Fitting a nanobody to the side of a four-helix bundle

A helical surface that mixes charged and oily side chains poses a double problem: a binder must cover the nonpolar patches while compensating any charges it takes out of water. This site, on a bacterial four-helix bundle protein, placed glutamates among aliphatic and aromatic residues, with an arginine and a histidine nearby.

The target sequence was: MRSHKDLVAWQAARASALAIHRHADRHWSPQRAAAFDQIRRASLSVQLNIAEGYASGVGARCRFHLRVAHGSAVETTELLEFLEDLGGAVIGMIPLSIKVQGLTYMLWKKSRR

The starting nanobody sequence was: EVQLVESGGGLVQAGGSLRLSCAASGSTSNLYVSRWYRQAPGKQRELVASIIGGRITAYVDSVKGRFTISRDNAENTLYLQMNSLKPEDTAVYYCWDRDFWNPNLGYWGQGTQVTVSS

This is the structural model for those sequences.
Amino acid sequence: MRSHKDLVAWQAARASALAIHRHADRHWSPQRAAAFDQIRRASLSVQLNIAEGYASGVGARCRFHLRVAHGSAVETTELLEFLEDLGGAVIGMIPLSIKVQGLTYMLWKKSRR
Amino acid sequence: EVQLVESGGGLVQAGGSLRLSCAASGSTSNLYVSRWYRQAPGKQRELVASIIGGRITAYVDSVKGRFTISRDNAENTLYLQMNSLKPEDTAVYYCWDRDFWNPNLGYWGQGTQVTVSS
């Protein structure tokens, strides 16, 4: 069955979001609470907007959602780097988050055709 | 096709304040992550502060509480408010912005000199 779940970009975004959410659940602290809240929302937003873009079909609505997905992927990487600077031990999640940025860009570029 | 121009640098006494500006022109609608860097004589360029989407800020420890990064969307201008300046803040300050889509496409300003005398 074809669905957004066949998209490499969606699969990567979901894997990134799951890793981030599990990390935030294990490592919550008052000092990191605001950053964790932001990164949970950003990482989840990537996969949700890929799914919404796929469901919208070819057109402006699809491109809008894929742009939002990409912006959320950029935010996710920046927040991971911030958390790493705080000693959050998240450096291992950064490469996948960068890959998600590239994959959301590729989807958006394809959607312009 | 984005051009960044810094201004506001100069000579200031320790304990004083300066506000740096970075005016962006060209195809600025794609800019999303903005940063200030600095390079002291004989040292590598280092990150000072960043702002994501005009709202999420981060600072290196040496400037926290003294420096404030902000962005004026109406003027396409990035700011760095620098208070309680120390001689250690003496450096050329550079603004940097990256393209929203292409992480390898970053734009640098020319730099503005900040000199803090004791």
């Amino acid at each position: 069955m074809r669905s957004h779940k066949d998209l490499v970009a969606w699969q990567a975004a979901r894997a990134s979001a799951l890793a981030i959410h599990r990390h935030a659940d294990r490592h919550w602290s008052p000092q990191r609470a605001a950053a964790f809240d932001q990164i949970r929302r950003a990482s989840l937003s990537v996969q949700l907007n890929i799914a919404e873009g796929y469901a919208s079909g070819v057109g402006a609505r699809c491109r809008f959602h894929l742009r939002v997905a990409h912006g959320s992927a950029v935010e996710t990487t920046e927040l991971l780097e911030f958390l790493e600077d705080l000693g959050g031990a998240v450096i291992g999640m950064i490469p996948l988050s960068i890959k998600v940025q590239g994959l959301t860009y590729m989807l958006w570029k394809k959607s312009r055709r | 096709e984005v051009q960044l121009v810094e201004s506001g640098g100069g000579l200031v006494q320790a304990g004083g304040s300066l506000r740096l500006s970075c005016a962006a022109s060209g195809s600025t609608s794609n800019l999303y992550v903005s940063r200030w860097y600095r390079q002291a004589p004989g040292k590598q360029r280092e990150l000072v502060a960043s702002i994501i989407g005009g709202r999420i800020t981060a600072y290196v420890d040496s400037v926290k509480g003294r420096f404030t990064i902000s962005r004026d969307n109406a003027e396409n201008t990035l700011y760095l408010q620098m208070n309680s300046l120390k001689p250690e803040d003496t450096a050329v300050y550079y603004c940097w912005d990256r393209d929203f889509w292409n992480p390898n496409l970053g734009y640098w300003g020319q730099g503005t000199q900040v000199t803090v005398s004791s």

Residues are numbered sequentially along each chain, without an antibody numbering scheme. Every structure and effect on binding here was computed, and is a plausible estimate rather than a measurement.

In the starting model, the binder's CDR1 loop region met target Val74 and Glu78, while CDR2 reached target Glu75, Glu78 and Phe82. CDR3 lay against target Arg67, His70, Gly71, Gln101, Tyr105 and Trp108. Each variant was made from the current lead, the best design up to that point, and compared with it. All changes were in the binder.

The first variant combined Asn30Leu in CDR1 with Arg98Tyr in CDR3. Asn30 had grazed target Arg67, and Arg98 had hydrogen-bonded to target Gln101. Predicted affinity decreased, and the starting design remained the lead. The variant could not be placed reliably on the target. Losing the arginine's polar contact may have mattered, but either change could have been responsible.

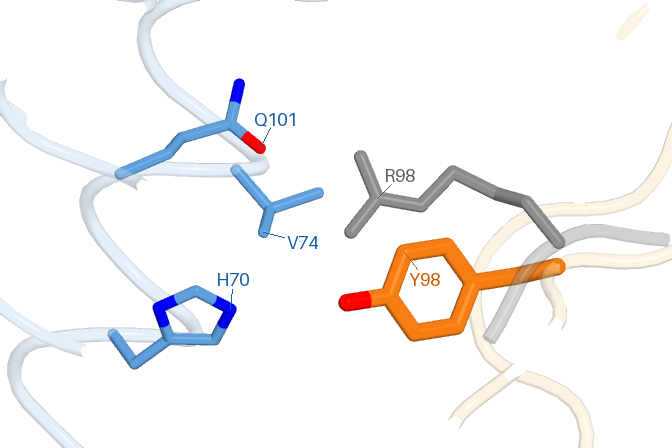
Arg98Tyr, laid onto the earlier pose, with the old side chain gray, the new one orange and target His70, Val74 and Gln101 blue. Only one of the repeated predictions is pictured each time, with dashes for its possible hydrogen bonds; the text follows the consensus of the predictions, so the two can differ.

Arg35Lys altered a CDR1 residue that formed a salt bridge with target Glu78. Predicted affinity increased, making this variant the current lead. Lysine kept the same bridge, so the contacts did not explain the gain. Its compact charged tip may have fitted beside the glutamate more easily than arginine's broad guanidinium group.

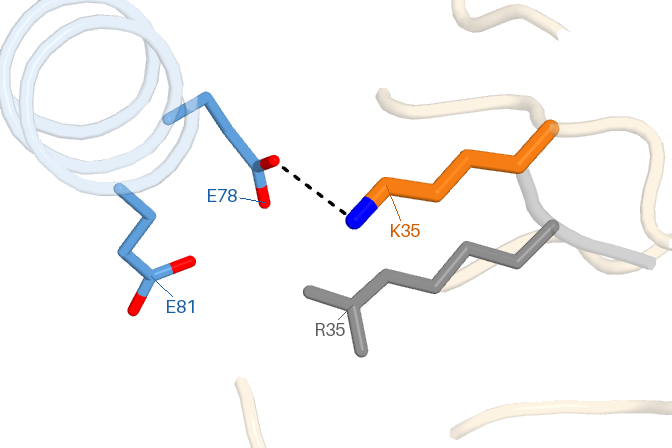
Arg35Lys beside target Glu78 and Glu81.

Next came Ala58Leu in CDR2 with Asp99Gly in CDR3. Ala58 had rested against target Phe82, whereas Asp99 had no lasting contact with the target. The pair increased predicted affinity, and both changes were carried forward. Leu58 reached target Leu79 as well as Phe82, while Gly99 still had no steady partner. Fuller coverage of an oily patch was a plausible reason, although glycine could have contributed by removing a charge or loosening the loop.

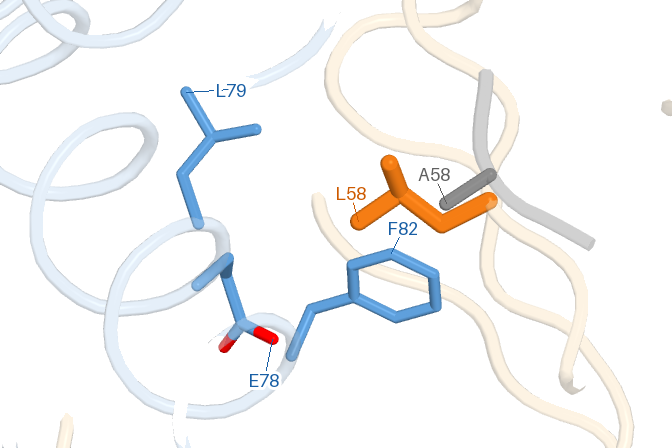
Ala58Leu with target Glu78, Leu79 and Phe82.

Trp101Tyr changed the CDR3 ring that lay against target Arg67, His70, Tyr105 and Trp108. Predicted affinity decreased, so tryptophan stayed. Tyrosine retained only the contact with target Tyr105, although binder Phe100 now touched target Trp108. The smaller ring probably could not span the surface that tryptophan's fused rings had covered.

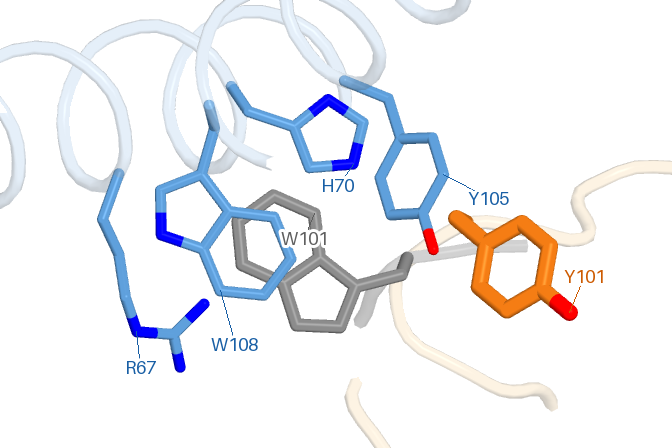
Trp101Tyr among target Arg67, His70, Tyr105 and Trp108.

Lys35Arg restored the original residue at a position where, in the current lead, lysine paired with target Glu78 and Glu81. The reversal decreased predicted affinity and was dropped. Arginine bridged to the same glutamates, again leaving the contacts silent on the cause. The preference for lysine had now held in both directions, suggesting that shape mattered along with charge.

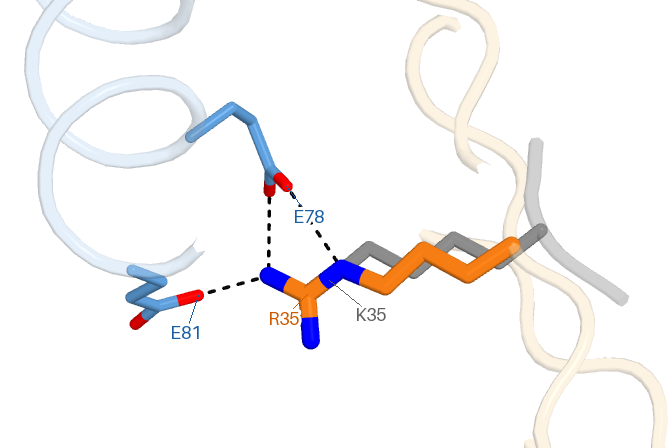
Lys35Arg beside target Glu78 and Glu81.

Asn30Ser and Val33Ala shortened two CDR1 side chains, the first brushing target Arg67 and the second pressed against target Glu78. Predicted affinity decreased sharply, and neither was kept. Ser30 had no steady contact, and Ala33 still touched the glutamate. Binder Tyr32 even gained a hydrogen bond to the backbone of target Gly71, and binder Arg98 gained salt bridges to target Glu78 and Glu81. These contacts did not explain the loss, though alanine may have packed more loosely than valine.

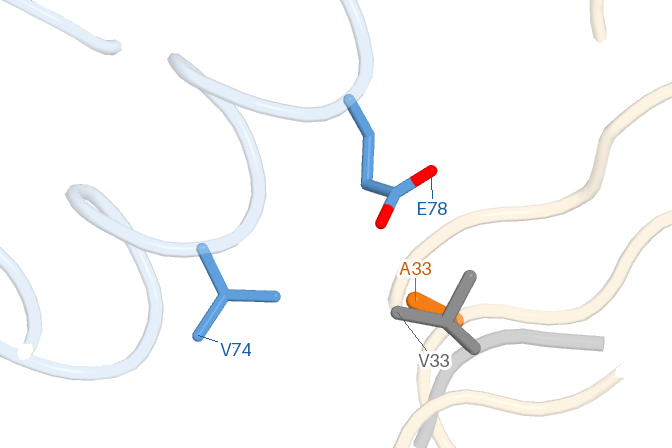
Val33Ala with target Val74 and Glu78.

In CDR2, Ile52Tyr was paired with Tyr59Asn. Ile52 had sat against target Glu75 and Glu78, while Tyr59 only skimmed target Phe82. A large decrease in predicted affinity left the lead unchanged. No dependable binding arrangement emerged. Tyrosine may have been too bulky for the isoleucine's place, but its effect could not be separated from that of Tyr59Asn.

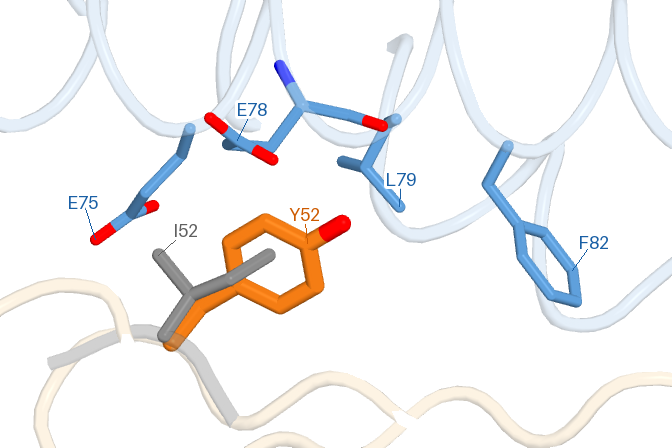
Ile52Tyr, laid onto the earlier pose, with target Glu75, Glu78, Leu79 and Phe82.

Tyr32Val replaced a CDR1 residue that covered target Gly71 and Val74 and hydrogen-bonded to target Glu75. Predicted affinity decreased greatly, and tyrosine was retained. The variant's position on the target was uncertain. Glycine leaves a shallow hollow on a helix that a ring can cover, and valine probably lacked both the reach for this and a polar group for the glutamate.

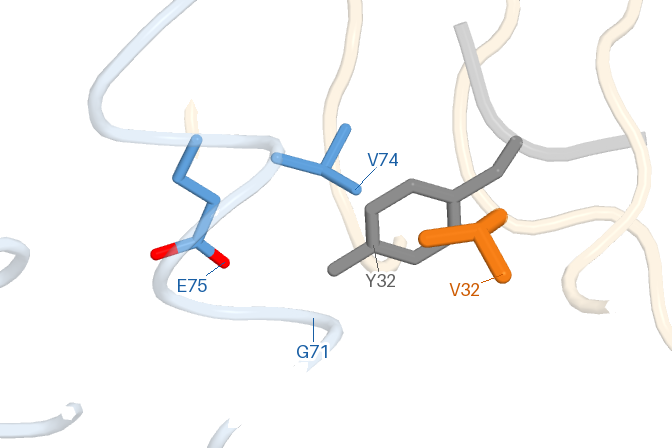
Tyr32Val with target Gly71, Val74 and Glu75.

Another variant joined Ile52Val to Phe100Met. Ile52 had touched target Glu75 and Glu78. Phe100, in CDR3, had lain against target Arg67, His70 and Gly71, with a backbone hydrogen bond to that histidine. Predicted affinity decreased, and the pair was set aside. Val52 kept its neighbors, Met100 lost only target Gly71, and binder Ile56 gained contact with target Leu79. These small shifts did not reveal which change carried the cost.

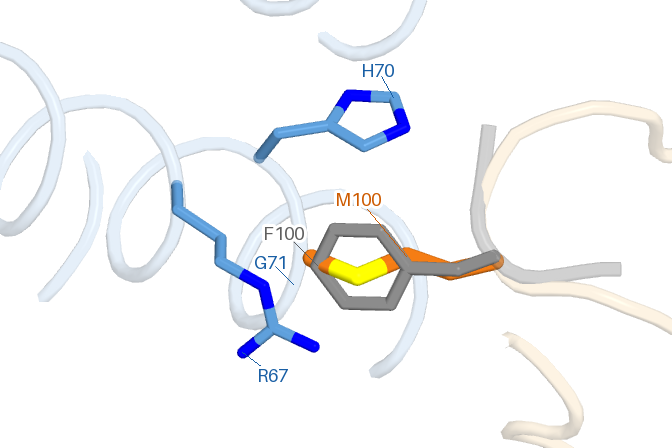
Phe100Met with target Arg67, His70 and Gly71.

Arg55Tyr and Phe100Gln were then made together. Arg55 in CDR2 had formed a salt bridge with target Glu75, and Phe100 had covered target Arg67, His70 and Gly71. The result was a steep decrease in predicted affinity, so the lead stood. The complex could not be modelled with confidence. Removing a charge pair and making a packing residue polar were both plausible causes.

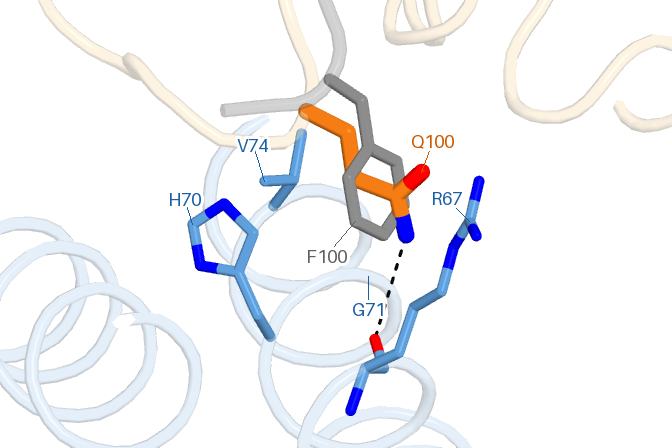
Phe100Gln with target Arg67, His70, Gly71 and Val74.

Phe100Glu put an acid in place of that same ring, next to target Arg67, His70 and Gly71. Predicted affinity decreased sharply, and the change was discarded. No trustworthy bound structure was obtained. Although glutamate can pair with arginine, this position seemed to need nonpolar packing, and partly burying a carboxylate carries a high cost in lost hydration.

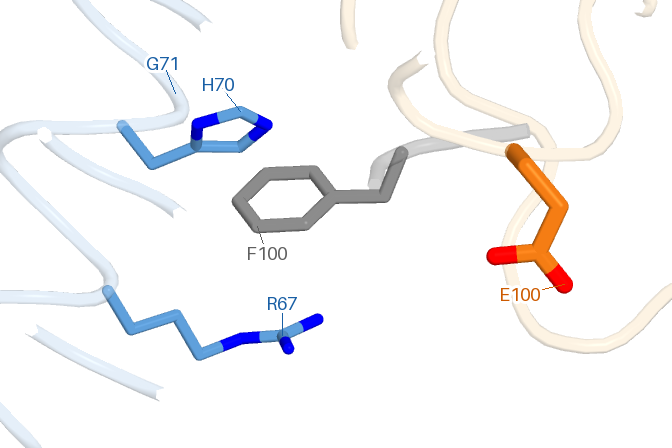
Phe100Glu, laid onto the earlier pose, with target Arg67, His70 and Gly71.

Ile56Met and Leu58Lys both fell in CDR2. Ile56 had contacted target Gln38 and Glu75, and Leu58 had covered target Leu79 and Phe82. Together they greatly decreased predicted affinity, and neither was adopted. The binder's placement became unreliable. A charged lysine probably suited the oily patch poorly, although the flexible methionine might also have contributed.

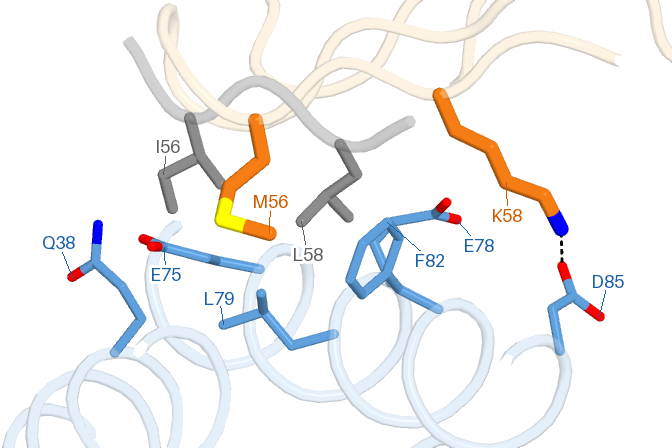
Ile56Met and Leu58Lys with target Gln38, Glu75, Glu78, Leu79, Phe82 and Asp85.

Phe100Met was next made alone, replacing the ring against target Arg67, His70 and Gly71. Predicted affinity increased, and this became the current lead. Methionine gave up the glycine contact but kept the other packing and the backbone hydrogen bond to target His70, while binder Ile56 reached target Leu79. A flexible nonpolar chain may have settled here more comfortably than a rigid ring. The result also pointed to Ile52Val as the liability in the earlier pair, perhaps because valine filled less space.

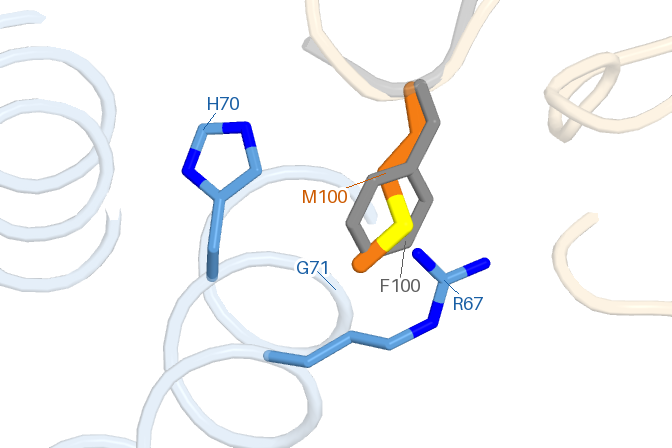
Phe100Met beside target Arg67, His70 and Gly71.

Val33Asn introduced an amide where valine had leaned on target Glu78. There was a large decrease in predicted affinity, so valine stayed. The model offered no convincing placement for the variant. Taken with the earlier alanine variant, this suggested a need for a snug nonpolar side chain, which can pack along a glutamate's carbon stem despite the charge at its tip.

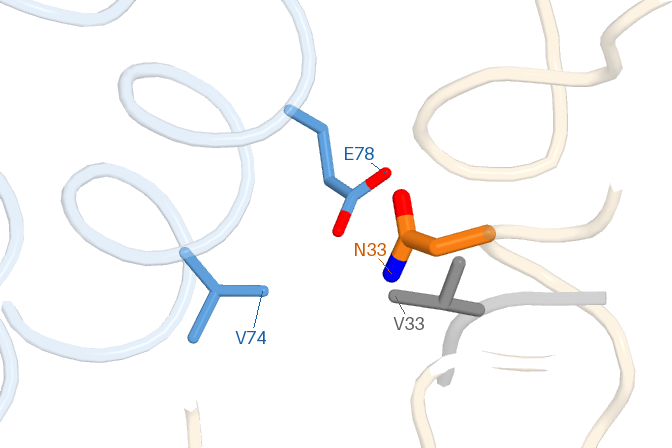
Val33Asn with target Val74 and Glu78.

Tyr32Thr was combined with Ile52Leu. Tyr32 had engaged target Gly71, Val74 and Glu75, and Ile52 had rested on target Glu75 and Glu78. Predicted affinity decreased steeply, and both changes were dropped. The new contacts could not be assigned reliably. Loss of the tyrosine ring might have sufficed, as it had with valine, so the effect of leucine's different branching remained unknown.

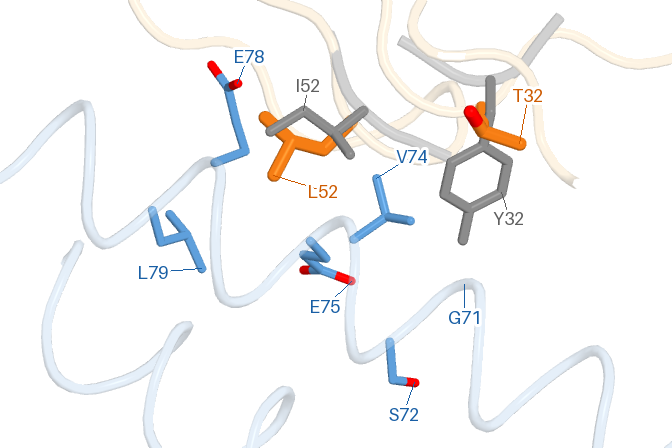
Ile52Leu and Tyr32Thr with target Gly71, Ser72, Val74, Glu75, Glu78 and Leu79.

Tyr32Met and Tyr59Phe replaced two tyrosines. The first had covered target Gly71 and Val74 and hydrogen-bonded to target Glu75, and the second had lightly touched target Phe82. This variant showed a large decrease in predicted affinity and was not kept. Its orientation on the target was unresolved. Methionine offered neither a flat ring nor a hydroxyl, making position 32 the likelier cause, though Tyr59Phe was not tested alone.

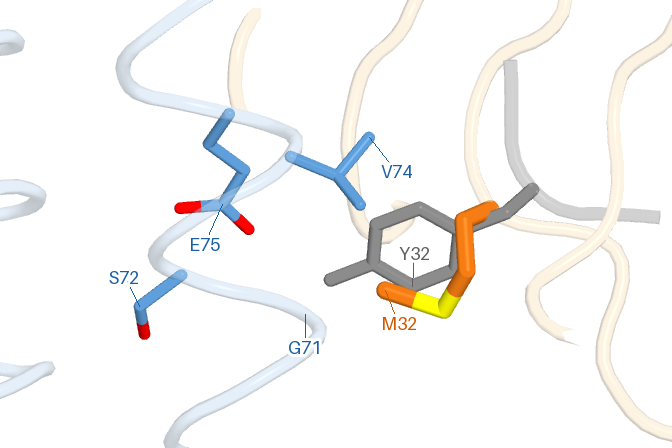
Tyr32Met with target Gly71, Ser72, Val74 and Glu75.

Met100Phe and Trp101Phe placed adjacent phenylalanines in CDR3. Both old residues had touched target Arg67 and His70, with Trp101 also reaching target Tyr105 and Trp108. Predicted affinity decreased greatly, leaving the lead in place. Phe100 regained target Gly71, but Phe101 lost target Arg67 and binder Ile56 lost target Leu79. Undoing the methionine change and shrinking the neighboring ring probably both contributed.

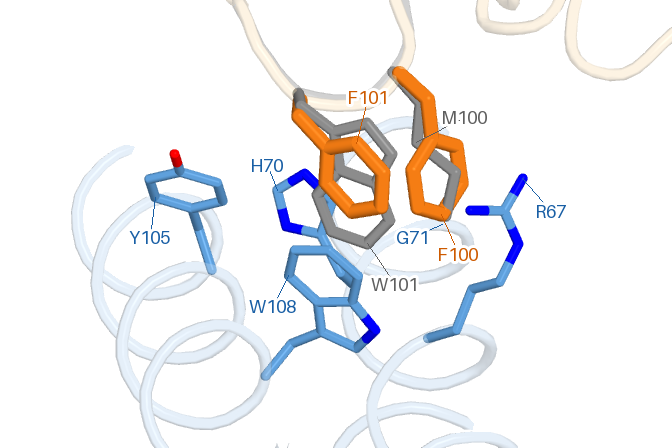
Met100Phe and Trp101Phe with target Arg67, His70, Gly71, Tyr105 and Trp108.

Asn30Asp was paired with Arg55His. Asn30 had made glancing contact with target Arg67, and Arg55 had formed a salt bridge with target Glu75. Predicted affinity increased, and both changes entered the current lead. His55 hydrogen-bonded to target Glu75, Asp30 had no steady partner, and binder Arg98 gained a salt bridge to target Glu78. Histidine may have satisfied its glutamate with a shorter, less mobile side chain, but neither change could be credited alone.

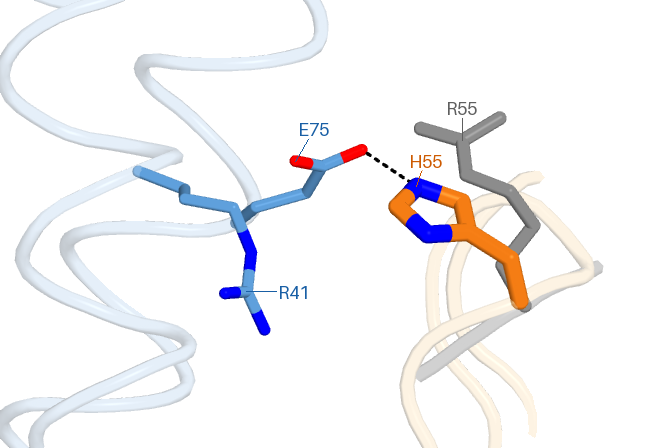
Arg55His with target Arg41 and Glu75.

Met100Phe was then made by itself, at the residue that lay against target Arg67 and His70. Predicted affinity decreased, so methionine was retained. Phenylalanine kept the backbone hydrogen bond and added target Gly71, while binder Arg98 and Pro103 gained contacts with target Gln101. However, binder Ile56 lost target Gln38 and Leu79. The ring may have shifted the binder toward CDR3 contacts at the expense of CDR2 packing.

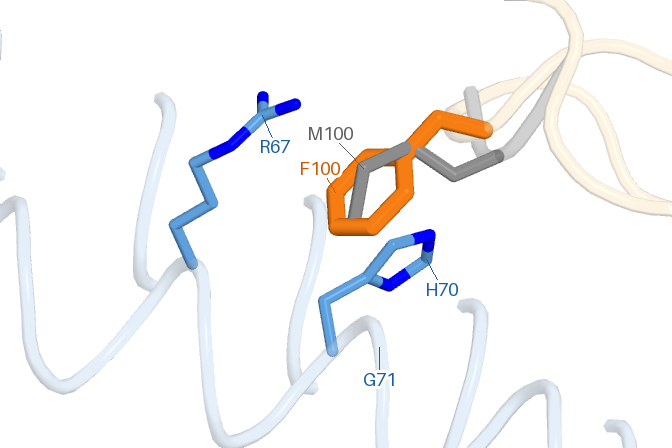
Met100Phe with target Arg67, His70 and Gly71.

The best design overall carried Asn30Asp, Arg35Lys, Arg55His, Ala58Leu, Asp99Gly and Phe100Met. Its predicted affinity was far higher than that of the starting nanobody, and its interface was modelled with confidence.

Its sequence was: EVQLVESGGGLVQAGGSLRLSCAASGSTSDLYVSKWYRQAPGKQRELVASIIGGHITLYVDSVKGRFTISRDNAENTLYLQMNSLKPEDTAVYYCWDRGMWNPNLGYWGQGTQVTVSS

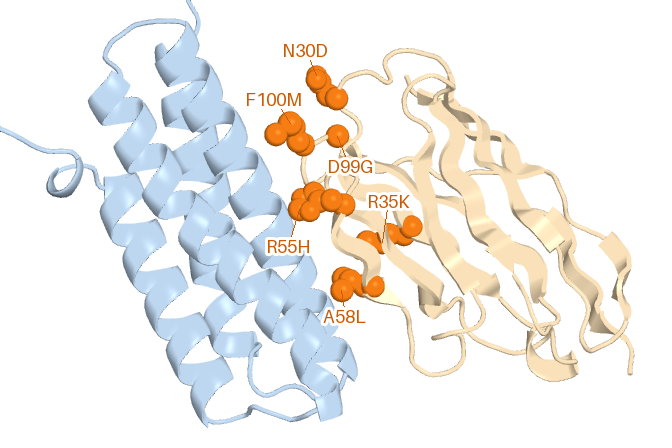
The whole final complex, with the target pale blue, the binder pale orange and the side chains that differ from the start as orange spheres.

The predictions favored a binder that gave the target's glutamates both polar partners and close packing. Binder Tyr32 and His55 hydrogen-bonded to target Glu75, while binder Lys35 and Arg98 formed salt bridges with target Glu78, with lysine preferred to arginine at position 35. Binder Val33 and Ile52 supplied branched nonpolar side chains against this acidic stretch, and the ring of Tyr32 covered target Gly71 and Val74.

On either side, the predictions favored nonpolar residues of a particular shape. Binder Ile56 and Leu58 together covered the patch at target Leu79 and Phe82. In CDR3, flexible Met100 suited target Arg67 and His70, and the broad rings of Trp101 extended to target Tyr105 and Trp108. Binder positions 30 and 99 made no steady contact, and their contributions remained unresolved.

The predictions argued against removing the binder's ring at position 32, shrinking Ile52 or Trp101, and placing an amide at 33 or an acid at 100. A charge at 58 and added bulk at 52 were also suspect, though seen only in paired changes. Added contacts did not reliably increase predicted affinity, and the fit of the three loops together appeared to matter more.